Substitutions in a minibinder designed against a bacterial S23 ribosomal protein

The target was a bacterial protein annotated as S23 ribosomal protein. Its site was largely helical, joining a stretch near the N-terminus to the C-terminal helix and mixing hydrophobic side chains with several lysines. All structures and binding effects described here were predicted, and none was measured.

Target sequence: MATGIENLKIYKMAEELEIRAYKNTLNFPREEKYTSANQIRRSSASVCNNIAESYHKSSIKEKIHILEIAKGEAEETRTNILRCGKKKFIDEKEADFISEKYIELLKAINGFIKFLKTKN

Starting binder, a 93-residue minibinder: DDKLEKIKKLFKKLLKAMEDGDLDEAKDVMKQIFKVLGRSDDDFNKYIKLVADDSGGPNSDEDILKNAIEDFADFIFYMFGDDDDEDEYYAAR

Structure prediction before any mutation:
């Protein structure tokens, strides 16, 4: 049975951001492999994983909890990307674009959490 | 199902009201979407309060409502929207 998660815009957006962030880390200095590059790859993937997990949970409290984790991971990714832009590991215009898209994602997640809280 | 189609039609109305700056209409349409999603007017008021609590600093009732409508439109777009809604969505923001 198809889950349908791949058709949700919120998941597609998170996935596109993960892939874009990953591609930007490919040219990082070698000494960043286990630091900033690894951190960005892990946190950006975690956003996707937590959105997908929240989609399949039936409990409103569990959905909210997992989405709060996704928010934290999105903010970690966003701020790390911005710092990598300042360090010149990523073009600053590209880092700004990715940051703006994560802000959109964060707003969408926040709206969803607030909506879920109206039933709690 | 018919629920999803109803949300999509109401969402287009919401975006139009937002673009026109018709806050009263946007509020009414948002309440209608709430009802389709199984929520009451009390739940709508709770949503407004949650937005107000997140706003940081004093804001007018009108500004709080605008922020709530925008946050809700973001939520509906990313959960229920399709590609045909994108131009209208970004114009309304």
């Amino acid at each position: 049975m198809a889950t349908g998660i791949e058709n949700l815009k919120i998941y597609k957006m998170a996935e596109e951001l993960e892939i874009r962030a990953y591609k930007n880390t490919l040219n990082f200095p070698r000494e960043e492999k286990y630091t900033s590059a690894n951190q960005i790859r892990r946190s950006s993937a975690s956003v996707c994983n937590n959105i997908a997990e929240s989609y399949h949970k039936s409990s409103i409290k569990e959905k909210i909890h997992i989405l709060e984790i996704a928010k934290g991971e999105a903010e970690e990714t966003r701020t790390n990307i911005l710092r990598c832009g300042k360090k010149k590991f990523i073009d600053e215009k590209e880092a700004d674009f990715i940051s703006e898209k994560y802000i959109e994602l964060l707003k969408a997640i926040n709206g969803f959490i607030k909506f879920l809280k109206t039933k709690n | 199902d018919d629920k999803l189609e109803k949300i999509k039609k109401l969402f287009k109305k919401l975006l139009k009201a937002m673009e026109d700056g018709d806050l009263d209409e946007a509020k009414d349409v948002m309440k209608q979407i709430f009802k389709v999603l199984g929520r009451s007017d009390d739940d709508f008021n709770k949503y407004i309060k949650l937005v107000a609590d997140d706003s940081g600093g004093p804001n007018s009732d009108e500004d709080i409502l605008k922020n709530a409508i925008e946050d809700f439109a973001d939520f509906i777009f990313y959960m229920f929207g399709d590609d045909d809604d994108e131009d209208e969505y970004y114009a309304a923001r």

In the starting model, binder helices 2, 3 and 4 gathered around target F115, while helices 4 and 5 extended toward target K9 and E104. Each mutant was made from the running best, initially this design, and compared with it.

The first mutant, E86->L, replaced a helix 5 glutamate that formed a salt bridge with target K9. It ranked worse than the starting design. The leucine made no lasting contact with the target, and although binder Y90 gained a hydrogen bond to target K101, this apparently did not make up for the lost charge pair.

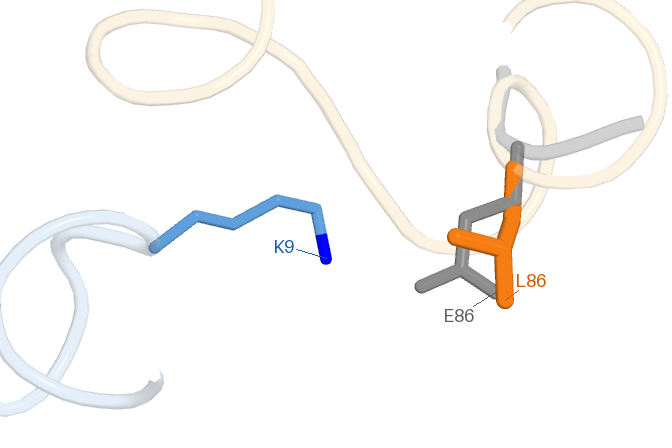
E86->L beside target K9, with the old side chain in gray, the new one in orange and target residues in blue. Dashes in these pictures mark polar contacts in a single prediction; the discussion ignores those that don't recur across predictions.

In helix 4, F75->W enlarged a ring that lay against target G111, F112 and F115. Predicted binding was stronger, and this mutant became the running best. Tryptophan kept those contacts, reached target A108 and hydrogen-bonded to the G111 backbone, while binder F72 lost touch with F115. Alanine and glycine leave room on a helix surface, which the larger ring probably filled more completely.

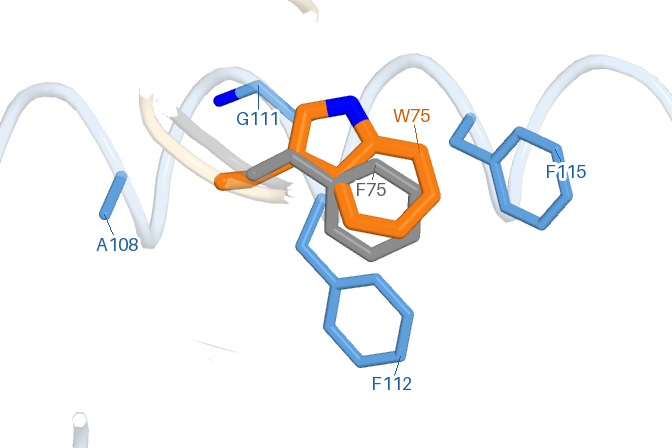
F75->W with target A108, G111, F112 and F115.

Y78->A removed a helix 4 ring that touched target K9, I10, M13 and A108 and hydrogen-bonded to E104. Predicted binding was essentially unchanged, and the tyrosine stayed. Alanine still touched I10 and preserved the backbone hydrogen bonds to K9 and I10, although binder W75 lost its bond to G111. The main chain may have mattered more here than the ring.

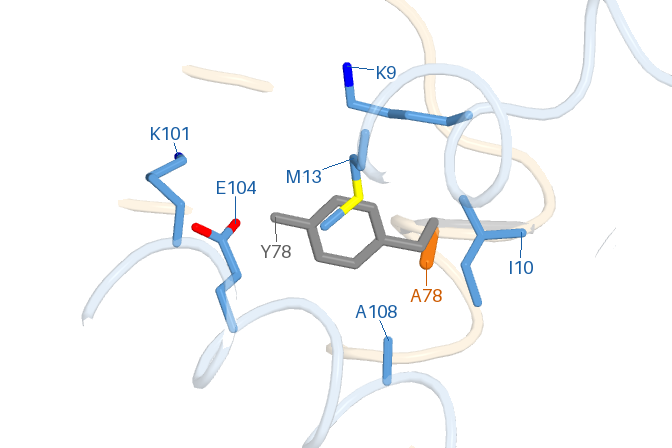
Y78->A with target K9, I10, M13, E104 and A108.

The next mutant combined K46->E in helix 3 with D71->Q in helix 4. The lysine had rested against target T118, and the aspartate had formed a salt bridge with target K114. The pair scored below the running best. E46 still touched T118, and Q71 made a neutral hydrogen bond to K114. Both substitutions altered charge, and their effects could not be separated.

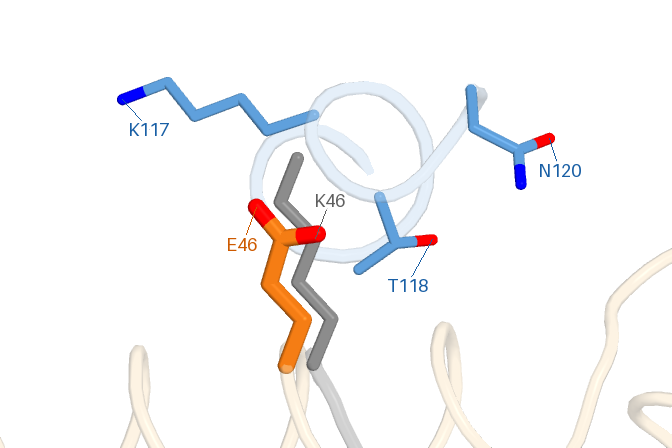
K46->E near target K117, T118 and N120.

D71->S, made alone, exchanged the same salt-bridging aspartate for a small neutral residue. This mutant ranked better and was carried forward. Serine only grazed target G111, and hydrogen bonds from binder W75 to G111 and from Y78 to K9 disappeared, so the contacts did not explain the gain. Target K114 still had binder D54 as a partner, which may have made another acid unnecessary.

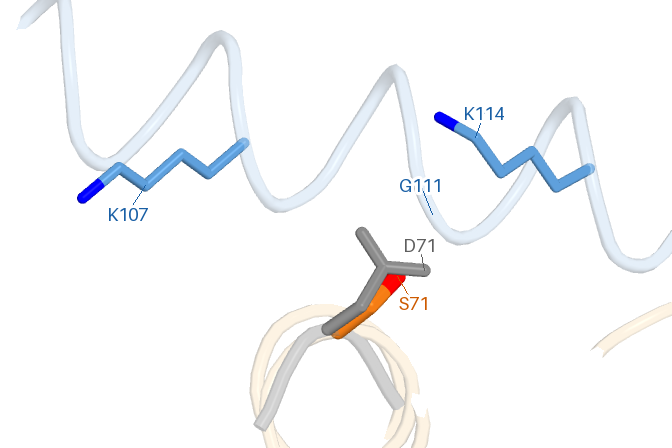
D71->S with target K107, G111 and K114.

M79->Q put an amide in place of a helix 4 methionine nestled against target I10 and F112. Predicted binding was far weaker. Glutamine left both residues to touch and hydrogen-bond with target Y55, and binder W75 lost contact with A108. The two side chains are similar in length, so the likely cause was a polar group in a place suited to a hydrophobic one.

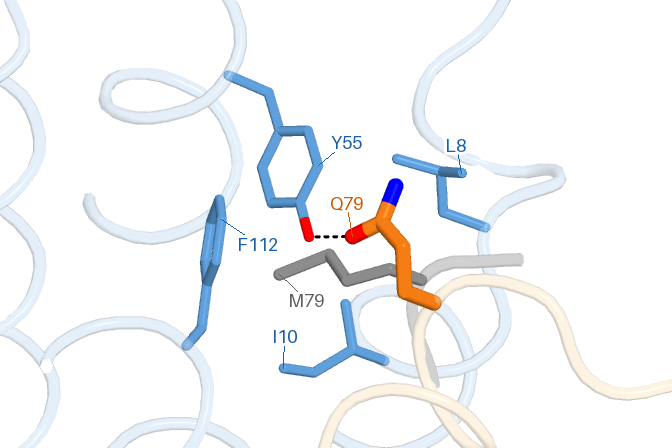
M79->Q with target L8, I10, Y55 and F112.

Two helix 3 substitutions, D43->A and K46->N, were then made together. D43 had only brushed target T118, whereas K46 lay against it and hydrogen-bonded to the backbone of target K117. The mutant ranked about level with the running best and was not retained. Both new residues touched T118, and the bond to K117 was gone, suggesting that it was dispensable in this combination.

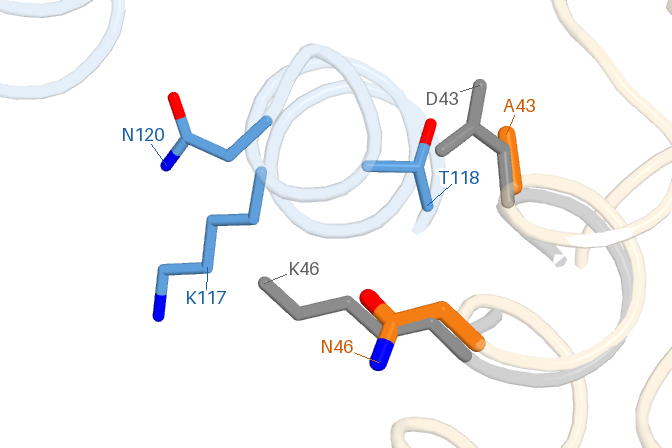
D43->A and K46->N near target K117, T118 and N120.

K46->R was paired with Y47->F, changing that same lysine and a neighboring tyrosine that lay across target K114, F115 and T118. Predicted binding was reduced. Phenylalanine kept the tyrosine's contacts, while arginine hydrogen-bonded to the backbone of T118 instead of K117. The bulkier charged group or the missing hydroxyl could have been responsible, but neither was tested alone.

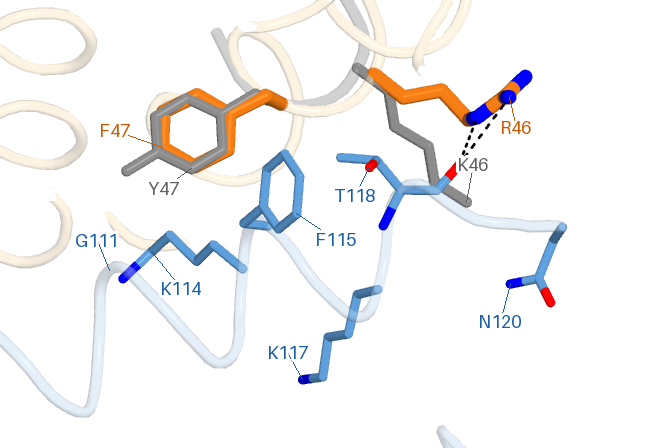
K46->R and Y47->F with target K114, F115, K117 and T118.

L50->I altered the branching of a helix 3 leucine that leaned on target K114. The mutant scored below the running best. Isoleucine reached target K117 as well, but binder K46 lost its bond to K117, V51 its contact with K114, and M79 its contact with I10. Branching close to the backbone suits a helix less well and may have disturbed the surrounding fit.

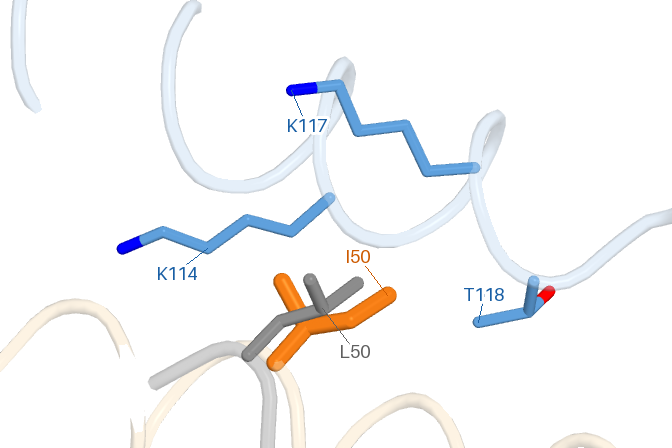
L50->I with target K114, K117 and T118.

Another mutant joined L50->M, at the leucine beside target K114, to W75->F, which restored the original ring where tryptophan had spanned target A108, G111, F112 and F115. It ranked worse. Methionine added contact with K117, but phenylalanine fell short of A108, and binder M79 parted from I10. The result agreed with the earlier preference for tryptophan, although methionine may have contributed.

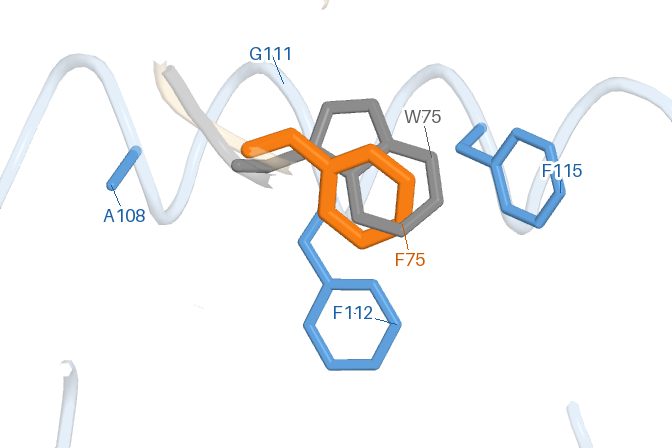
W75->F with target A108, G111, F112 and F115.

D74->N neutralized a helix 4 aspartate that made only glancing contact with target K107 and A108. Predicted binding was about the same, so D74 remained. Asparagine settled against A108 and hydrogen-bonded to its backbone, while binder R93 gained a salt bridge with target E104 and Y90 lost its packing there. These gains and losses may have offset one another.

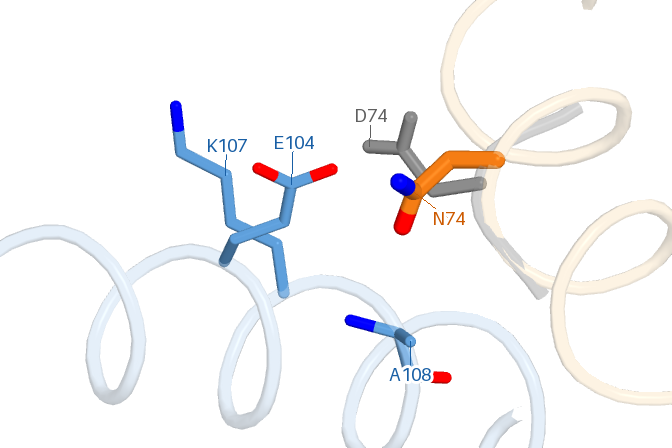
D74->N with target E104, K107 and A108.

In helix 2, F34->V shortened a side chain that pressed against target F115. The result was weaker predicted binding. Valine scarcely reached F115, and although binder F72 regained contact with that residue and R39 bonded to its backbone, neither apparently replaced the packing between the two aromatic rings.

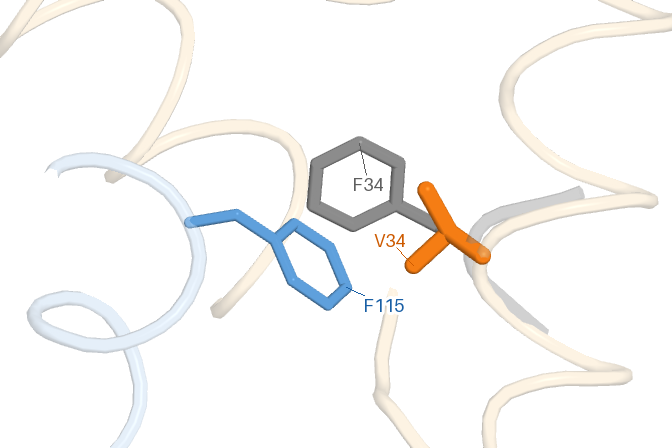
F34->V beside target F115.

D43->N and K46->I together changed the aspartate at the fringe of target T118 and the lysine bonded to the K117 backbone. This combination ranked worse than the running best. Both new residues touched T118, and N43 hydrogen-bonded to its backbone, but the bond to K117 was lost, as was that from binder R39 to T118. Isoleucine may have suited this polar edge poorly, though its effect was not isolated.

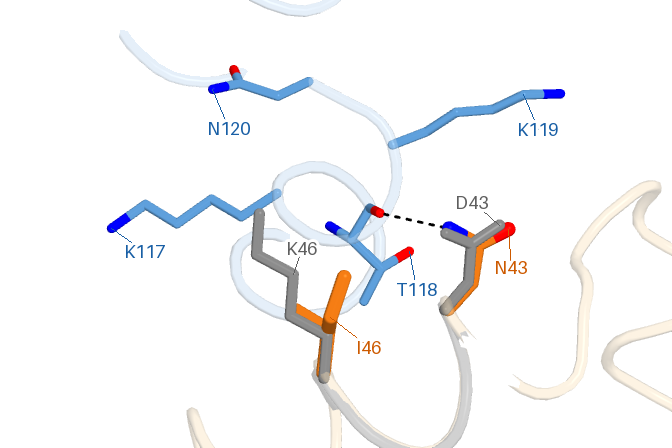
D43->N and K46->I near target K117, T118, K119 and N120.

L50->F placed an aromatic ring where leucine touched target K114. It scored about level with the running best, which kept its leucine. Phenylalanine extended to target K117 and T118, and binder K46 shifted its hydrogen bond from the K117 backbone to that of T118. There seemed to be room for bulk here but no reward for it, and none of the replacements that reached K117 from this position had ranked better.

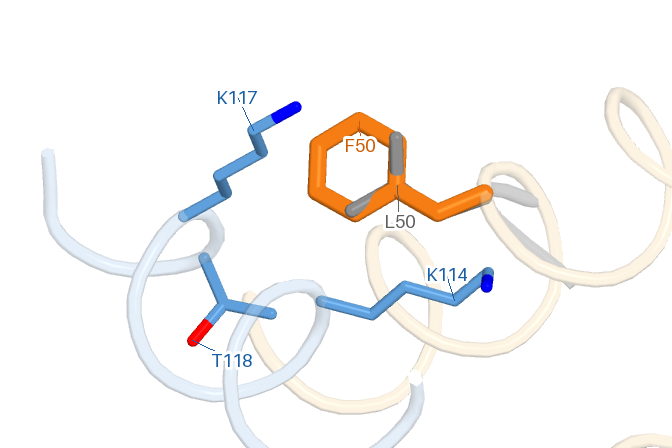
L50->F with target K114, K117 and T118.

I76->V and Y90->R were introduced together. I76, in helix 4, had no persistent contact with the target, while Y90, in helix 5, lay against target E104 and hydrogen-bonded to it. Predicted binding was improved, and both substitutions were carried forward. Arginine formed a salt bridge with E104, despite the like charge of target K101 nearby, and valine remained off the interface. The new charge pair was a plausible cause, but valine could also have acted through the binder's own packing.

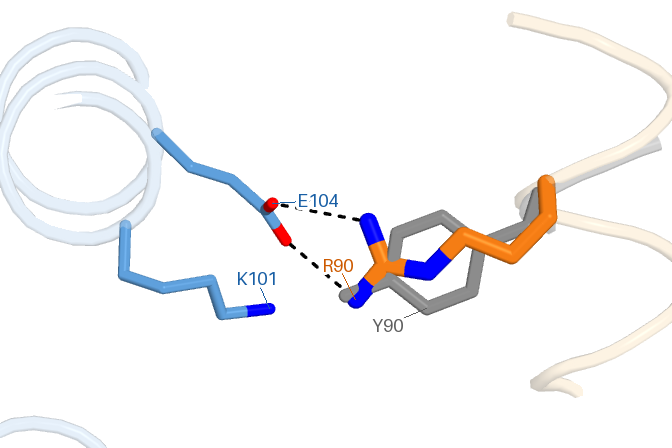
Y90->R with target K101 and E104.

D43->Q lengthened and neutralized the helix 3 aspartate that skimmed target T118. Predicted binding was effectively unchanged, and the substitution was not kept. Glutamine lay against T118 and hydrogen-bonded to its backbone, and binder R39 gained a bond to the F115 backbone. Such bonds at an exposed edge probably do little more than replace bonds to water.

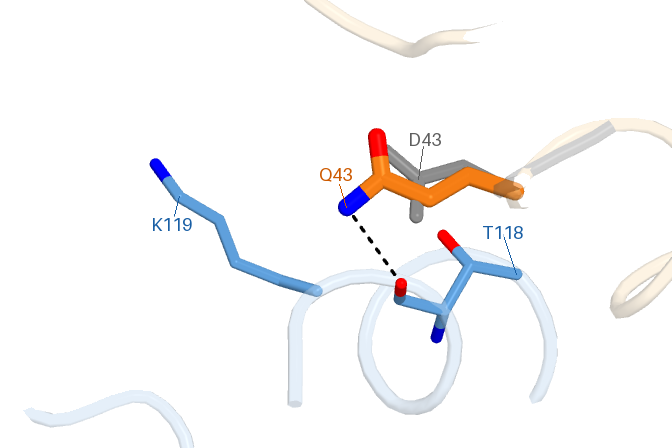
D43->Q with target T118 and K119.

The best design overall carried D71->S, F75->W, I76->V and Y90->R. It ranked far better than the starting design, and its interface was predicted with confidence.

Final binder: DDKLEKIKKLFKKLLKAMEDGDLDEAKDVMKQIFKVLGRSDDDFNKYIKLVADDSGGPNSDEDILKNAIESFADWVFYMFGDDDDEDEYRAAR

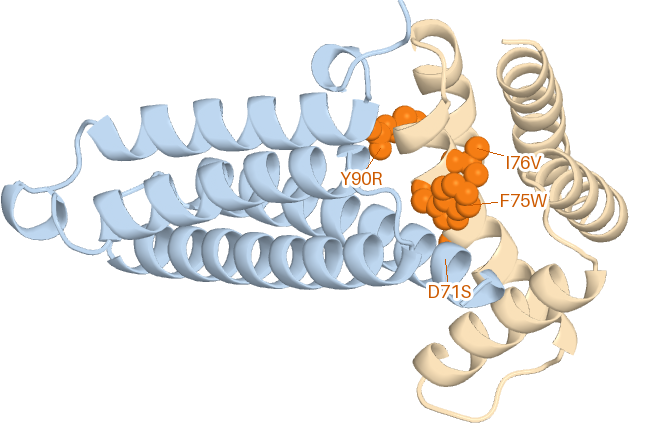
The final complex, with the target in pale blue, the binder in pale orange and side chains that differ from the start as orange spheres.

Taken together, the predictions favored a binder that covered the target's hydrophobic surface with large side chains. These were tryptophan at binder position 75 over target A108, G111, F112 and F115, methionine at 79 against L8, I10 and F112, and phenylalanine at 34 against F115. Binder L37, R39 and Y47 also surrounded F115, while L50, V51 and D54 flanked K114. At position 78, backbone bonding to target K9 and I10 appeared to matter more than the side chain.

Around this core, the predictions favored acidic residues near target K9, supplied by binder D83 and E86, although only D83 held that salt bridge in the final model. They also favored serine over aspartate at 71 and, in combination with V76, arginine at 90 facing target E104. They argued above all against a polar replacement at 79, and also against smaller side chains at 34 or 75, isoleucine at 50 and leucine at 86. No mutant that replaced K46 ranked better, though each carried a second substitution, and extra contacts from positions 43, 50 and 74 brought no predicted gain.